# A nanobody against an MTH538 TIR-like domain

The surface this nanobody covers combines a helical stretch with a neighbouring strand and loop. It belongs to the target, an MTH538 TIR-like domain from the Bacteroidota/Chlorobiota group. Every structure and outcome here is a model's prediction, and none is measured.

Target sequence: MANRKNVFLSHHSVDEHQIGKLKALLGRKGYEIRNSSIDSTKPNNATSPDYIKSILRPLINWAGTFVCIIGKDTATREWVNWEIKQAHLQGKHIVGVFAHGASDADVPENLNKYGHSLVKWTGDNLINAIEGDTKWCNDDGTSRPNFSGILRSTC

Starting nanobody: QVQLVESGGGLVQAGGSLRLSCAASGSTSGIDLMGWYRQAPGKQRDFLAVILREGYTDYADSVKGRFTISRDNAKNTAYLQMNSLKVEDTAVYYCAAFFTSGRLRSYWGQGTQVTVSS

Co-folded model of the target and the binder:
Amino acid sequence: MANRKNVFLSHHSVDEHQIGKLKALLGRKGYEIRNSSIDSTKPNNATSPDYIKSILRPLINWAGTFVCIIGKDTATREWVNWEIKQAHLQGKHIVGVFAHGASDADVPENLNKYGHSLVKWTGDNLINAIEGDTKWCNDDGTSRPNFSGILRSTC
Amino acid sequence: QVQLVESGGGLVQAGGSLRLSCAASGSTSGIDLMGWYRQAPGKQRDFLAVILREGYTDYADSVKGRFTISRDNAKNTAYLQMNSLKVEDTAVYYCAAFFTSGRLRSYWGQGTQVTVSS
Repeated sequence: MANRKNVFLSHHSVDEHQIGKLKALLGRKGYEIRNSSIDSTKPNNATSPDYIKSILRPLINWAGTFVCIIGKDTATREWVNWEIKQAHLQGKHIVGVFAHGASDADVPENLNKYGHSLVKWTGDNLINAIEGDTKWCNDDGTSRPNFSGILRSTC
Repeated sequence: QVQLVESGGGLVQAGGSLRLSCAASGSTSGIDLMGWYRQAPGKQRDFLAVILREGYTDYADSVKGRFTISRDNAKNTAYLQMNSLKVEDTAVYYCAAFFTSGRLRSYWGQGTQVTVSS
């Protein structure tokens, strides 16, 4: 099992300031962080989906915990869903967290299917989720219905 | 800036082997991934293999079991061991290095020709 302290942050539309705060918090707690902001709407030099996937798979594999930062941008939804499914197929602990301004409607389908935890953006919520907590919450912190086969707890 | 120099290409008979090397120089401390790609005339550049600094790898299905990527982090060098070569492996082979902190950035070598004859 990969080191739980190795964290991959999936963030495609979230403000750099919010990401910086999160990385600072996690760094102070001893987590190693890798993140990639891939602009799938803009071609780069070798820009097939297979090229981008070849980069993401080993990064996700290095992580013990996959964190999906839920934002309002729907243009990256297919990539976010692919990343979550890849993390699931690799047996990773999968955490969702609502970025500022995000709501229940922004939750990716594959997070609903495969996520182990979904929490509001607070340092305690995120740390507890990374450490194995399985709280399944709405954007306002109330308990979210669980229609999956995954064991999830109330908020 | 990062510069990548490929070597080890050439002519080889089908069934044979080649080992490609890619030495990175310059501002290399941030390279997370190194990878190998190829492009045959008139075709798109194909992914072959990639390796993370910690040794995690991914391979294209078409080369899995025949090609092995490795790297020497102290030398900032990636290697591609190519076994059981086929005529369809004939292409220009490119090395790439990726910085994955923040926005993805990539650097590419000029390529090395591999020709597999029957």

Numbering runs sequentially along each chain, without an antibody scheme. Mutations are always in the binder, and each step modifies the best design so far, called the parent.

## Step 1: L33R

Binder L33, in CDR1, packs against target I55, P58 and L59. What does L33R do to predicted binding?

Prediction: It impairs binding severely. No reliable pose emerges, probably because this hydrophobic patch cannot accommodate a charge.

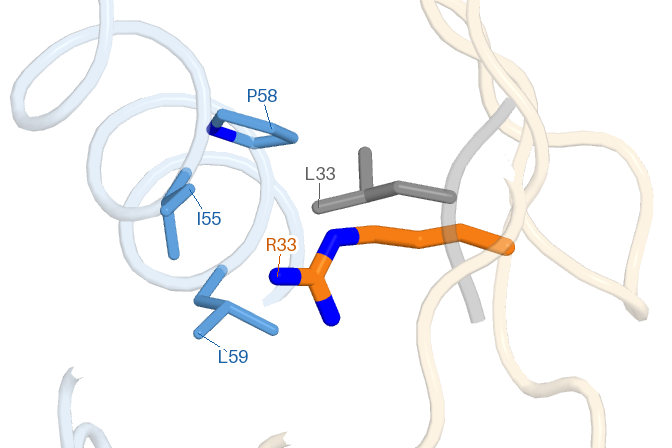
L33R beside target I55, P58 and L59, with the old side chain gray, the new one orange and target residues blue. The close-ups each come from a single predicted structure, whose polar contacts are dashed; the text counts only contacts that most of the models share.

## Step 2: L104I

Binder L104, in CDR3, rests on target I55. How does the L104I variant stack up against the parent?

Prediction: Ahead of it, so L104I is carried forward. Isoleucine keeps target I55, adds S36 and forms a backbone hydrogen bond with S37. Its branching near the backbone may favor an extended shape suited to that pairing.

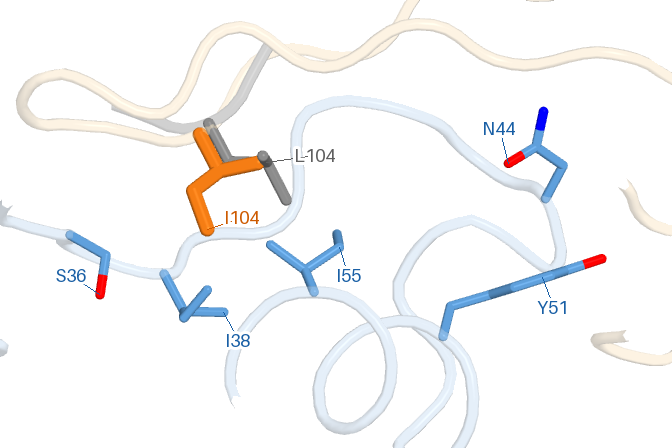
L104I with target S36, I38 and I55.

## Step 3: D32E and T100V

Binder D32 (CDR1) forms a salt bridge with target R34, while binder T100 (CDR3) lies against target L59. What happens to computed affinity with D32E and T100V?

Prediction: Affinity rises, and both mutations join the parent. The longer glutamate keeps the bridge and also packs on target R34, while valine offers L59 a fully nonpolar neighbour. Either could explain the gain, which comes despite binder R53 nearing the like-charged target R34.

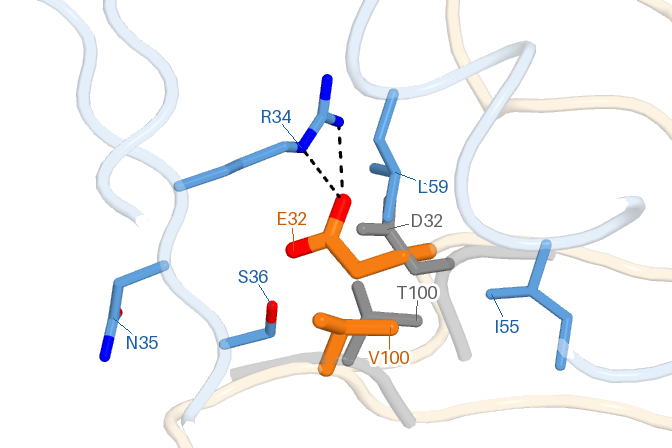
D32E and T100V near target R34 and L59.

## Step 4: E54F and Y56F

In CDR2, binder E54 pairs with target R34 and touches W62, and binder Y56 contacts target P58, N61 and W62. Would E54F with Y56F strengthen the modelled grip?

Prediction: No, it weakens the grip greatly. The pose shifts, binder F54 finds no steady partner, and binder F56 loses target W62. Removing the charge, removing the hydroxyl or adding bulk could each be responsible.

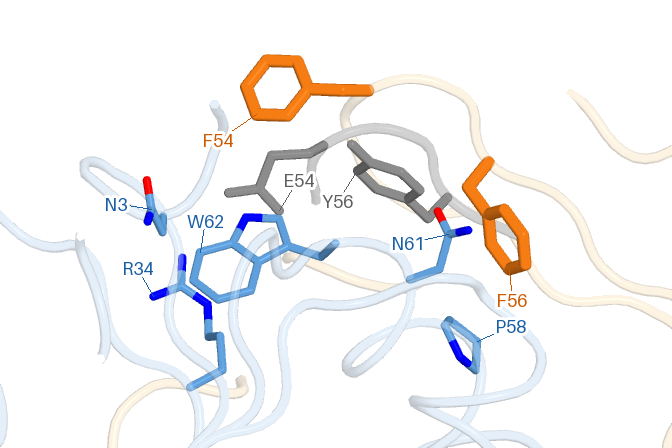
E54F and Y56F with target R34, P58, N61 and W62.

## Step 5: E32S

Binder E32 packs against target R34 and pairs with its charge. Should we expect E32S to boost binding?

Prediction: No, expect a steep decline. Serine makes no lasting contact, and binder L52 also loses target R34. This lone mutation suggests that the acidic side chain matters.

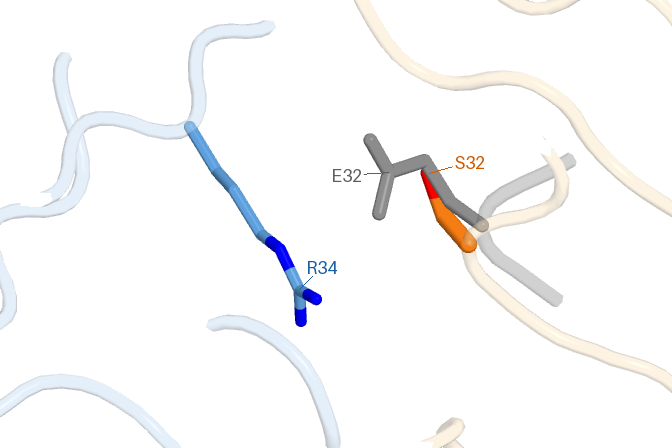
E32S beside target R34.

## Step 6: L33E and D58K

Binder L33 covers target I55, P58 and L59, and binder D58 (CDR2) forms a salt bridge with target R57. Would a variant with L33E and D58K be expected to beat the parent?

Prediction: Probably not; it falls far short, with no dependable pose. Glutamate on a nonpolar patch and lysine facing an arginine are both plausible causes.

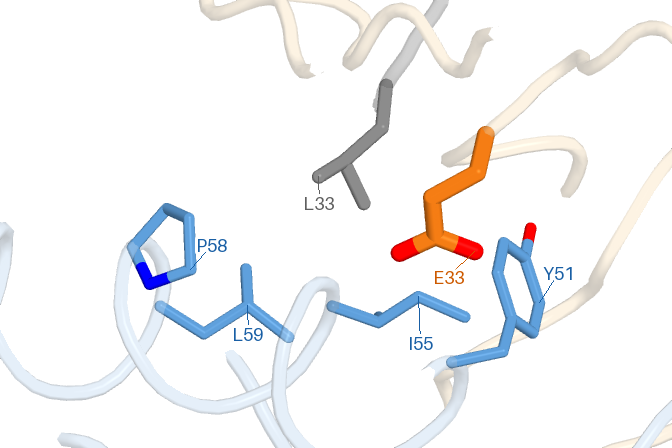
L33E with target Y51, I55, P58 and L59.

## Step 7: L33P and L52S

Binder L33 shares target P58 and L59 with binder L52 (CDR2), which also reaches target R34 and W62. How do L33P and L52S affect predicted binding?

Prediction: They impair it badly. The model cannot place the binder confidently. Both remove hydrophobic surface, and proline may distort the backbone, but their effects cannot be separated.

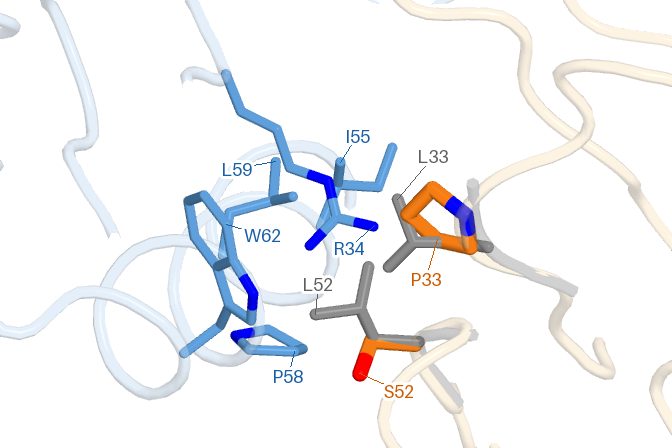
L33P and L52S, laid onto the parent's pose, with target R34, I55, P58, L59 and W62.

## Step 8: I104V

Binder I104 now packs on target T41 and I55. Where does I104V stand against the parent?

Prediction: Behind it. Valine only grazes target I55, so branching without isoleucine's reach seems insufficient.

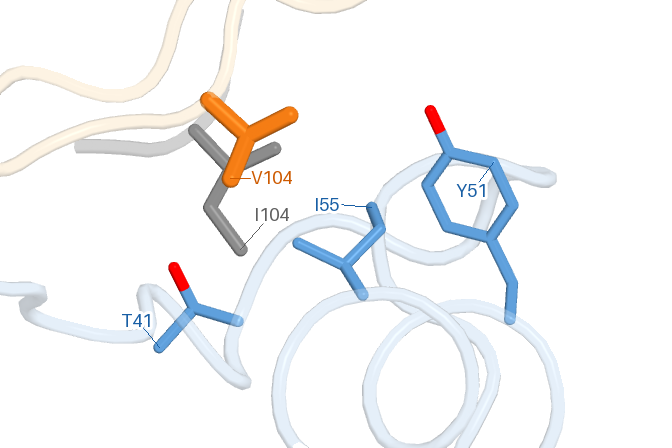
I104V near target T41, Y51 and I55.

## Step 9: I104Q and S106T

In CDR3, binder I104 contacts target T41 and I55, while binder S106 just brushes target Y51. What happens to computed affinity with I104Q and S106T?

Prediction: Affinity falls sharply. Threonine hydrogen-bonds to target Y51, but glutamine trades I55 for I38, and binder G102 loses its backbone pairing with target N35 and S37. Losing a hydrophobic anchor may unsettle the loop.

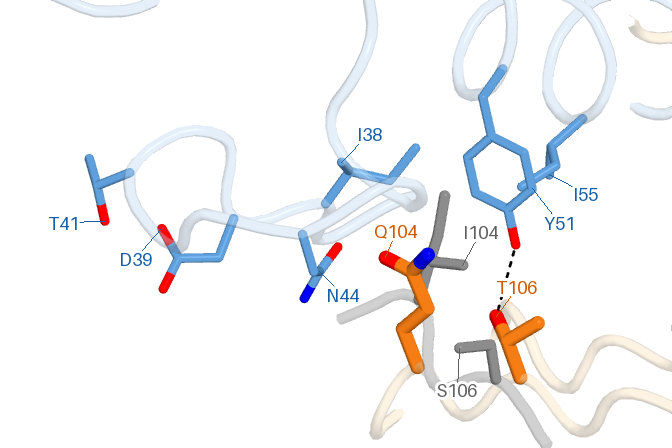
I104Q and S106T with target I38, T41, Y51 and I55.

## Step 10: R103N and S106T

Binder R103 (CDR3) lightly touches target S37 and S40, as binder S106 does target Y51. Would R103N with S106T tighten the modelled hold?

Prediction: No, it loosens it. Asparagine makes only glancing contacts, while threonine gains hydrogen bonds with target N45 and Y51. The contacts do not explain the decline.

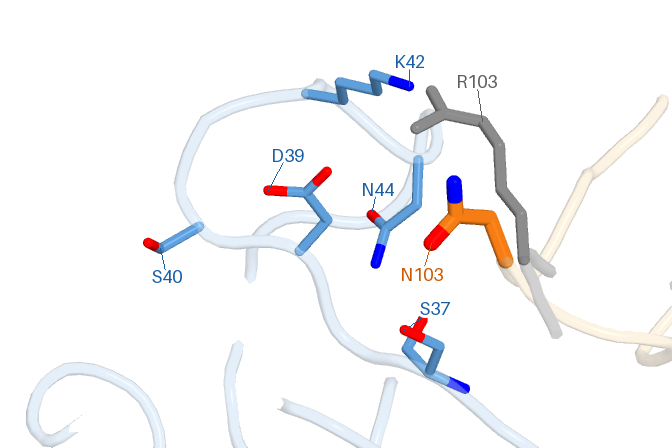
R103N near target S37, D39, S40 and K42.

## Step 11: E54D and G102H

Binder E54 meets target R34 and W62, and the backbone of binder G102 (CDR3) hydrogen-bonds to target N35 and S37. Should we expect a boost from E54D and G102H?

Prediction: No, expect a large drop. The shorter aspartate scarcely reaches its partners. Histidine bonds to target E16, but glycine's backbone pairing is gone, perhaps because a side chain crowds it.

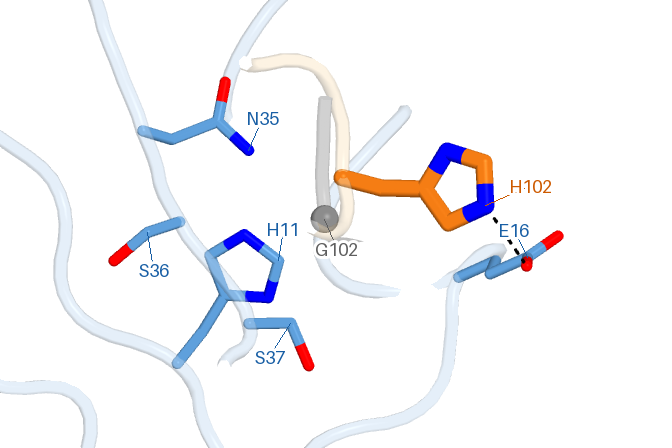
G102H with target E16, N35 and S37.

## Step 12: L52A and S101N

Binder L52 packs on target R34, P58, L59 and W62, whereas binder S101 (CDR3) skims target N35. Would a variant with L52A and S101N be expected to outbind the parent?

Prediction: Most likely, yes, and it becomes the parent. Neither new side chain has a steady target contact, but the pose shifts. Binder V100 gains target R34, and binder R103 hydrogen-bonds to target S37. Binder R53 moves away from target R34, and binder E54 gives up its salt bridge. The benefit may come from reseating CDR3, though neither mutation can be credited alone.

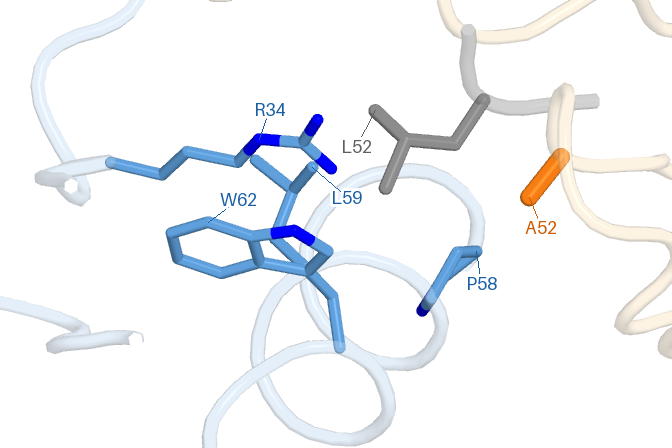
L52A with target R34, P58, L59 and W62.

## Step 13: D58T and R103I

Binder D58 pairs with target R57. Binder R103 now forms a salt bridge with target E16 and hydrogen-bonds to S37 and the I38 backbone. What do D58T and R103I do to predicted binding?

Prediction: They damage it severely, leaving no trustworthy pose. Each removes a charged partner for the target, so either might be the cause.

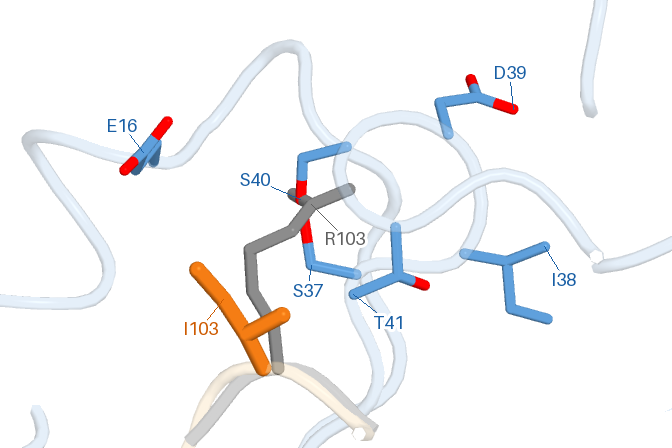
R103I near target E16, S37 and I38.

## Step 14: G102S and I104L

Binder G102 hydrogen-bonds to target N35. Binder I104 pairs its backbone with target S37 and D39 and packs on S37, I38, I55 and L59. How does a variant with G102S and I104L compare?

Prediction: It trails the parent. Serine barely reaches the target, leucine keeps only target I38 and I55, and binder R103 loses hydrogen bonds. CDR3 appears to fit the target's loop less closely.

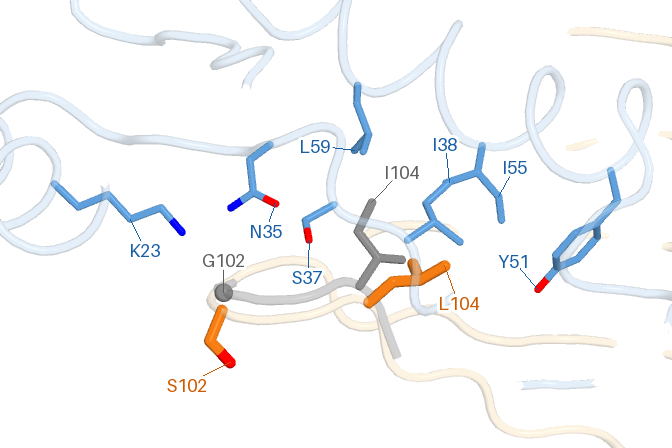
G102S and I104L with target N35, S37, I38, I55 and L59.

## Step 15: L33I and S106V

Binder L33 sits on target I55, P58 and L59, and binder S106 grazes target K42 and Y51. Where does computed affinity go with L33I and S106V?

Prediction: It falls a long way. Isoleucine loses target I55, and valine remains peripheral. Shape may matter at binder position 33, although S106V could contribute.

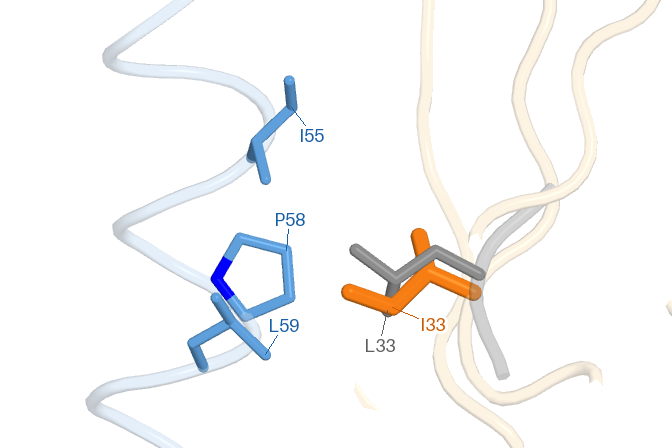
L33I against target I55, P58 and L59.

## Step 16: V100M

Binder V100 packs against target R34 and L59. Would V100M strengthen the modelled grip?

Prediction: No, it weakens it considerably. Methionine keeps only target R34, binder L33 loses target I55 and L59, and binder G102 loses target N35. The longer side chain probably pushes the surfaces apart.

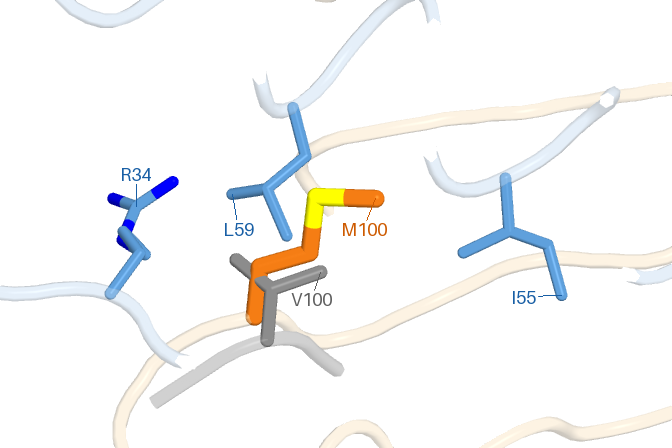
V100M with target R34, I55 and L59.

## Step 17: V50A and D58S

In CDR2, binder V50 rests on target P58, and binder D58 pairs with target R57. Should we expect V50A and D58S to improve binding?

Prediction: No, expect a major decline. No convincing pose forms, perhaps because packing and charge pairing on the helix are removed together.

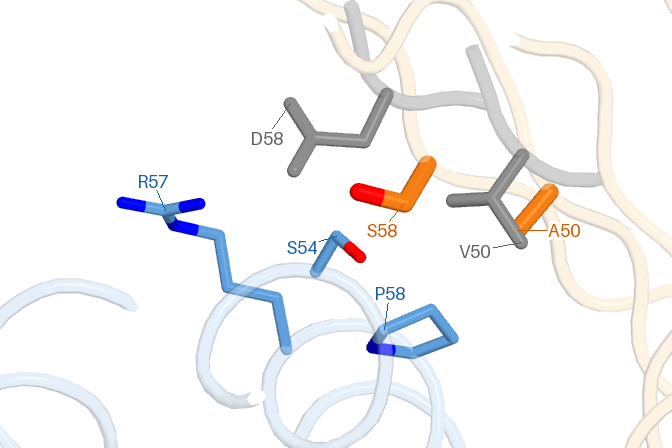
V50A and D58S near target S54, R57 and P58.

## What this target wants from a binder

The best design comes from step 12 and carries D32E, L52A, T100V, S101N and L104I. It is predicted to bind far better than the start, with a confidently modelled interface.

Final sequence: QVQLVESGGGLVQAGGSLRLSCAASGSTSGIELMGWYRQAPGKQRDFLAVIAREGYTDYADSVKGRFTISRDNAKNTAYLQMNSLKVEDTAVYYCAAFFVNGRIRSYWGQGTQVTVSS

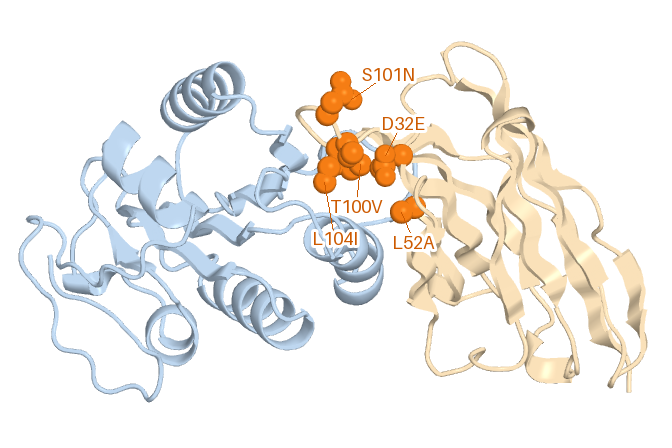
The final complex, with the target pale blue, the binder pale orange and side chains that differ from the start as orange spheres.

The predictions favor closely fitted hydrophobic side chains over target I55, P58 and L59: leucine at binder position 33, valine at 100 and isoleucine at 104. Binder V50 and Y56 extend this cover, while binder Y37, F98 and W108 pack on target Y51. These last three were never varied.

Around that core, the predictions favor complementary charges: binder E32 for target R34, binder D58 for target R57 and binder R103 for target E16. Only the first was tested by a single mutation. They also favor keeping binder G102, whose backbone bonds to the target's strand, though it too changed only in pairs.

The models argue against charge at binder position 33, extra length at 100, a shorter side chain at 104, and mutations that gain a side-chain hydrogen bond at the cost of CDR3's backbone pairing.